Scientist: How does a nanobody grip a patch of strands and loops crowded with glutamates, whose charges are costly to remove from water? That is the problem at this site on LptC, the periplasmic protein of the LPS export ABC transporter from a Poribacteria bacterium.

The target sequence is: MLTFWNNTCLVFFMSLCLVVIGCEREEENQPAEPTPTQQLETFSMQHRKAGILKWTLVGDTSTTVGDSPQERGNKVVIQNPKVQIFEEGKVSLTLTAKTGKFFSTGPERENLFLYGEVVGVNEKGSLYTEELQWKNKDGTLYSPTEVKIVRGDSTWYGTEMVANPNLETVKMSKNQFKLYPKDEETNE

The starting nanobody is: QVQLVESGGGLVQAGGSLRLSCAASGRTSSIYGMGWFRQAQGKEREFVATIGRRFGSKYYTNSVKGRFTISRDDATNTVYLQMNSLKPEDTAIYYCAASTSPYWSGVDQPSRYDYWGQGTQVTVSS

Colleague: Numbering runs sequentially along each chain, without an antibody scheme. The nanobody binds mainly through CDR2 and CDR3 in the model. All structures and outcomes here are predictions, untested by experiment.

Scientist: Is Y59R, in the binder's CDR2, favourable for binding?

Colleague: Yes, it is predicted to be favourable. Tyr59 only grazes the target's Lys174, while Arg59 lies lightly against Thr159, Glu160 and Ser173. The contacts are slim, but a positive charge plausibly suits this acidic neighbourhood. This mutant becomes the best design so far.

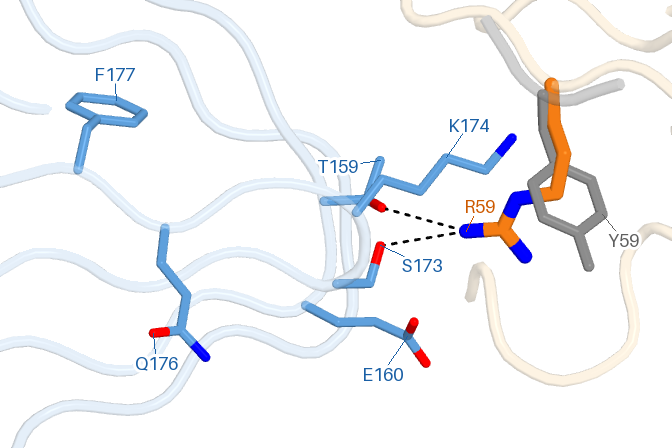
Y59R near the target's Thr159, Glu160, Ser173 and Lys174, with the old side chain gray, the new one orange and target residues blue. The close-ups each come from a single predicted structure, whose polar contacts are dashed; some don't hold up in repeat predictions, and the text doesn't count them.

Scientist: What does D108E, in CDR3, do to complex formation?

Colleague: It is predicted to leave it about the same. Neither Asp108 nor Glu108 keeps a steady contact with the target, so lengthening the acid probably changes little. Asp108 stays.

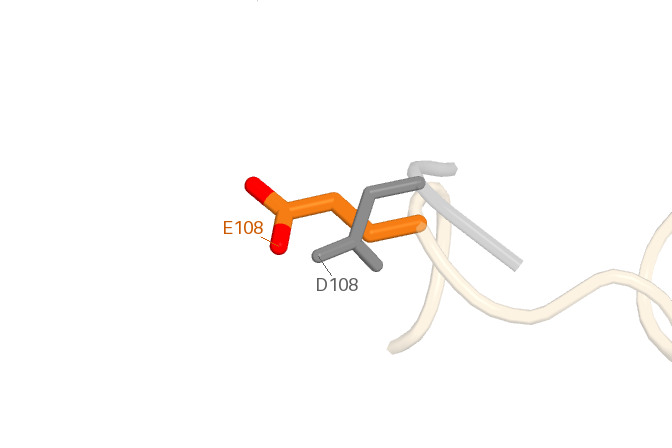
D108E, with no target residue close enough to draw.

Scientist: I need a binder at least as good as the best design so far. Does G52N clear that bar?

Colleague: No, it is predicted to fall far short. Gly52 in CDR2 just brushes the target's Glu146, and the asparagine mutant has no reliable binding mode. A side chain here may crowd the loop or disturb its shape.

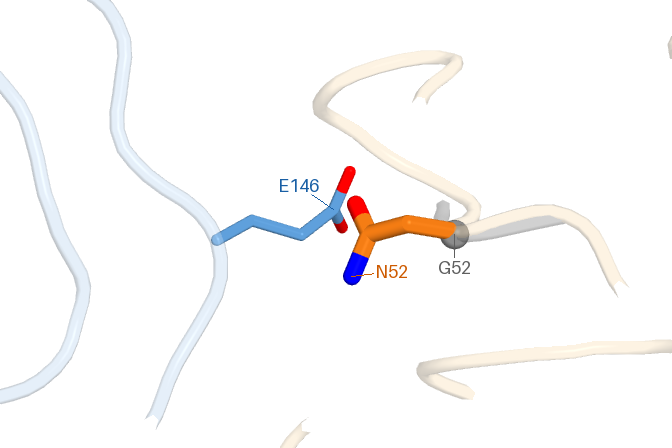
G52N laid onto the earlier design's pose, beside the target's Glu146.

Scientist: Does the F55Y mutant gain or lose affinity?

Colleague: It loses predicted affinity. Phe55 in CDR2 nestles against the target's Tyr128, Glu146, Val147, Lys148 and Tyr157, and its backbone hydrogen-bonds to Glu146. Tyrosine keeps all of that except the Val147 contact. Its hydroxyl may stop the ring from seating as well.

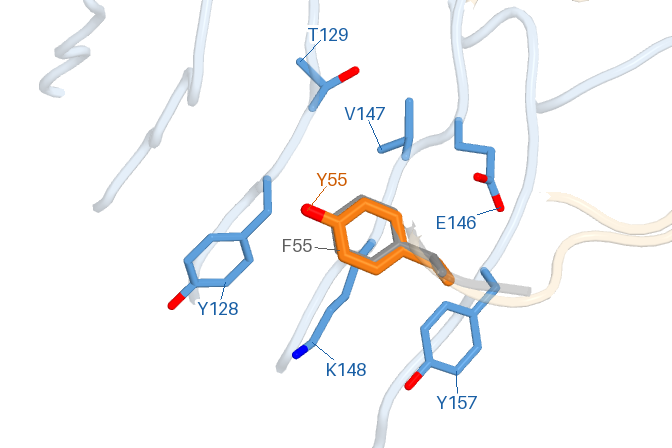
F55Y among the target's Tyr128, Glu146, Val147, Lys148 and Tyr157.

Scientist: Is G52S a favourable change?

Colleague: No, it is strongly unfavourable in the prediction. Glycine's faint touch on the target's Glu146 gives way to an uncertain complex. With even serine faring so badly, I infer that the position needs glycine's tiny size or backbone freedom.

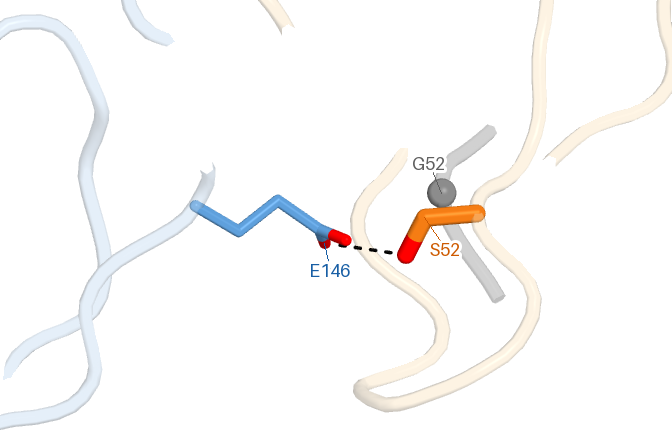
G52S beside the target's Glu146.

Scientist: How does W104A, in CDR3, affect complex formation?

Colleague: It is predicted to be heavily disfavoured. Trp104 makes a backbone-to-backbone hydrogen bond with the target's Pro144 and rests against Thr145, Glu146, Thr159 and Glu160. The alanine mutant cannot be placed with confidence, presumably because a methyl group covers so little of that surface.

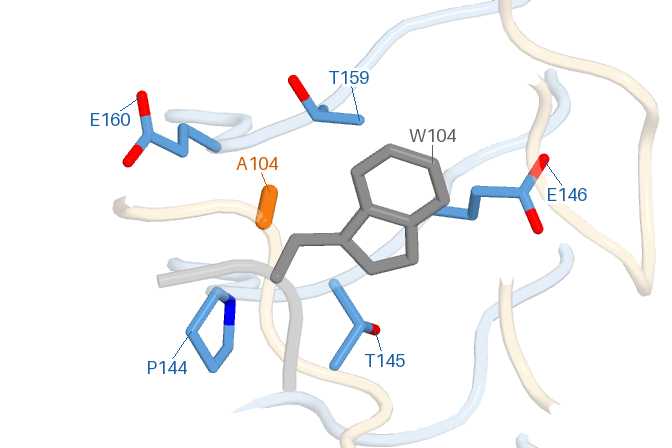
W104A beside the target's Pro144, Thr145, Glu146, Thr159 and Glu160.

Scientist: Does W104K match the best design so far?

Colleague: No, its predicted binding falls well below it. Lysine could in principle pair with the target's Glu146 or Glu160, yet no dependable arrangement emerges. A flexible, charged chain seems a poor substitute for tryptophan's broad, flat ring.

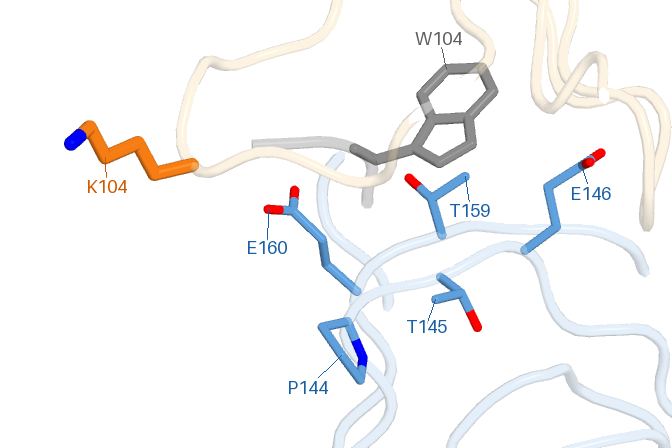
W104K laid onto the earlier design's pose, near the target's Pro144, Glu146 and Glu160.

Scientist: Does affinity rise or fall with R54Y, in CDR2?

Colleague: Predicted affinity falls sharply. Arg54 forms a salt bridge with the target's Glu130, while its backbone hydrogen-bonds to Glu146. Tyrosine cannot supply the charge, which may be why the mutant has no convincing fit.

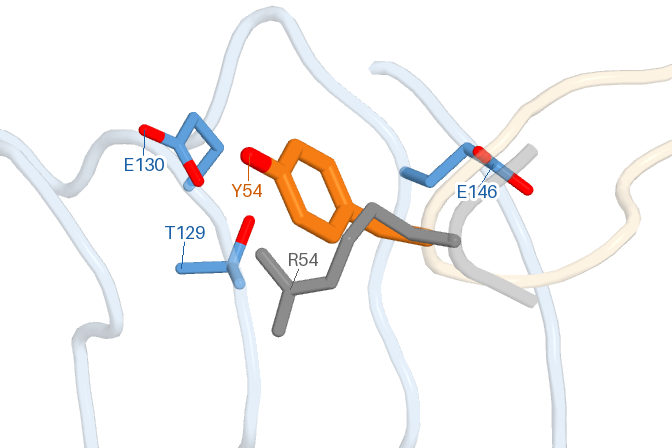
R54Y laid onto the earlier design's pose, near the target's Thr129, Glu130 and Glu146.

Scientist: Would R54H favour binding?

Colleague: No, it is expected to be very unfavourable, and the mutant's position on the target is unresolved. Histidine is shorter than arginine and mostly uncharged at neutral pH. Both replacements suggest that the target's Glu130 wants a long, positive partner.

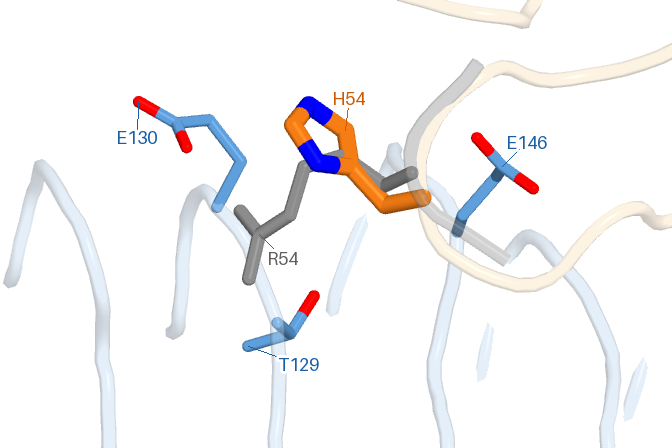
R54H laid onto the earlier design's pose, near the target's Thr129, Glu130 and Glu146.

Scientist: What is the outlook for complex formation with F55V?

Colleague: It is predicted to be strongly disfavoured, with no trustworthy structure. Valine is hydrophobic but short and branched, so it probably cannot span the target's Tyr128, Val147 and Tyr157 as phenylalanine does.

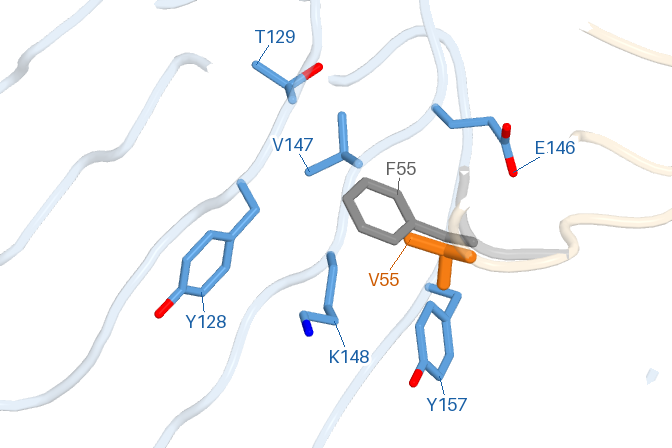
F55V laid onto the earlier design's pose, near the target's Tyr128, Val147 and Tyr157.

Scientist: Does G56Q, in CDR2, at least equal the best design so far?

Colleague: Yes, and it is predicted to surpass it. Gln56 keeps glycine's backbone hydrogen bond to the target's Glu146 and adds no contact, while the binder's Tyr32 in CDR1 stops resting on Glu130. The contacts do not explain the gain. Gln56 is carried forward with Arg59.

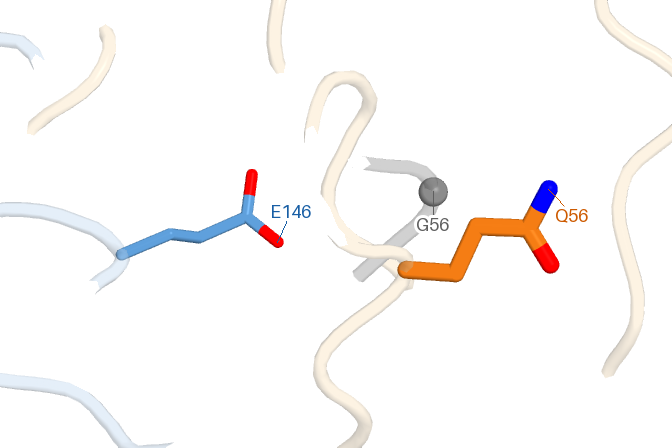
G56Q beside the target's Glu146.

Scientist: Is affinity gained or lost with S105P, in CDR3?

Colleague: A great deal is lost, by prediction. The backbone of Ser105 hydrogen-bonds to the target's Glu160, whereas the proline mutant finds no clear docking position. Proline lacks an amide hydrogen and constrains the loop, and either could be responsible.

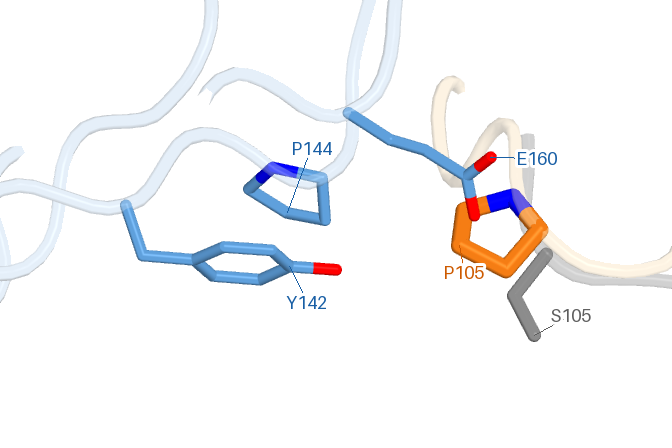
S105P laid onto the earlier design's pose, near the target's Tyr142, Pro144 and Glu160.

Scientist: Is S57Y, in CDR2, favourable?

Colleague: Yes, the prediction is favourable. Ser57 touches the target's Glu146 and hydrogen-bonds to it through both backbone and side chain. Tyr57 gives up the side-chain bond, but keeps the rest and spreads onto Tyr157, Gly158 and Thr159. Covering that strand apparently outweighs the lost bond. This mutant is now the best design so far.

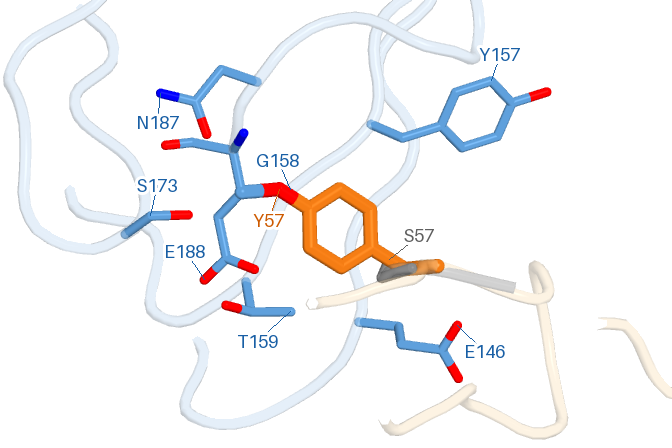
S57Y beside the target's Glu146, Tyr157, Gly158 and Thr159.

Scientist: What happens to complex formation with F55K?

Colleague: It is predicted to suffer badly, leaving no credible bound structure. Lysine removes the ring that lies against the target's Tyr128 and Tyr157, and would put a positive charge near Lys148. Taken with tyrosine and valine, this suggests a spot suited to a nonpolar aromatic.

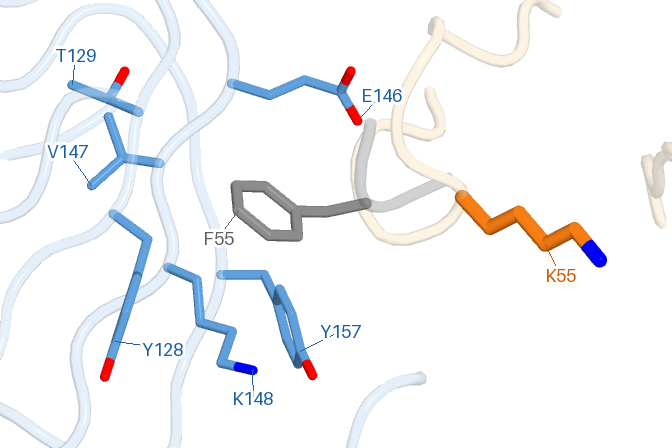
F55K laid onto the earlier design's pose, near the target's Tyr128, Lys148 and Tyr157.

Scientist: Does W104G hold level with the best design so far?

Colleague: No, it is predicted to fall far behind, and its placement is uncertain. Glycine could still offer a backbone bond to the target's Pro144, but has no side chain to lay over Thr145, Glu146, Thr159 and Glu160. As with alanine and lysine, the missing ring is the likely cause.

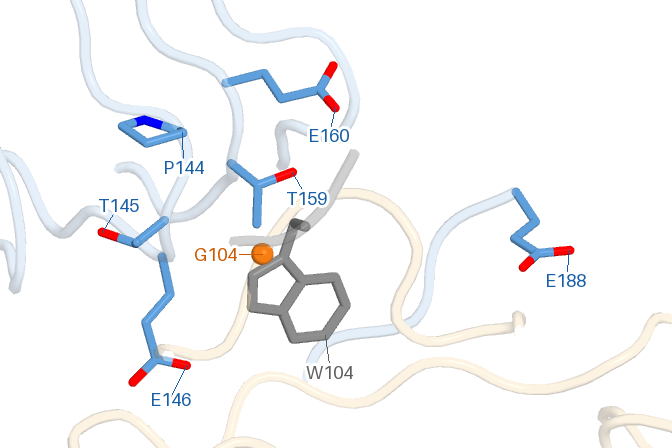
W104G beside the target's Pro144, Thr145, Glu146, Thr159 and Glu160.

Scientist: Which design is best overall?

Colleague: Y59R/G56Q/S57Y, which is predicted to bind far better than the start, with a confidently modelled interface. In it, Arg59 hydrogen-bonds to the target's Thr159.

Its sequence is: QVQLVESGGGLVQAGGSLRLSCAASGRTSSIYGMGWFRQAQGKEREFVATIGRRFQYKRYTNSVKGRFTISRDDATNTVYLQMNSLKPEDTAIYYCAASTSPYWSGVDQPSRYDYWGQGTQVTVSS

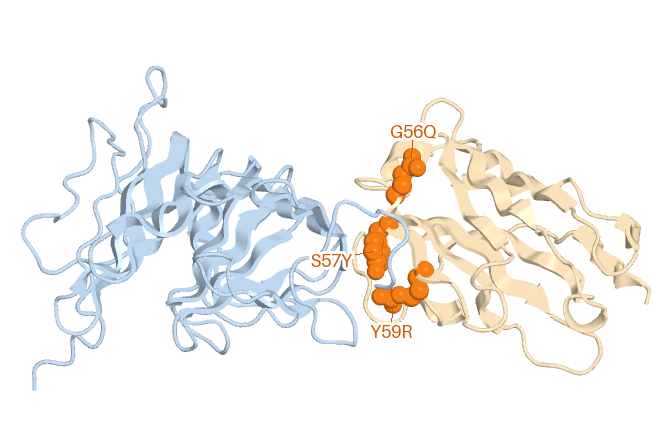
The final complex, with the target pale blue, the binder pale orange and the side chains that differ from the start as orange spheres.

Scientist: What does this target want from a binder?

Colleague: The predictions favour a CDR2 whose backbone, from Arg53 to Tyr57, hydrogen-bonds to the target's Glu146. That loop does best with glycine at 52, arginine at 54 to pair with Glu130, phenylalanine at 55 against Tyr128, Val147 and Tyr157, and tyrosine at 57 along the strand from Tyr157 to Thr159. Arginine at 59 helps, as does glutamine at 56, for unclear reasons.

In CDR3, they favour the large ring of Trp104 over the target's Thr145 and Thr159, and a backbone at 105 able to bond with Glu160. The binder's Pro102 and Tyr103 also meet Thr145, with Tyr103 hydrogen-bonding to Glu131, though neither is varied here.

They argue against a side chain at 52, losing the charge at 54, adding a hydroxyl at 55, removing the ring at 55 or 104, and proline at 105. Acidic as this site is, lysine is no replacement for either ring.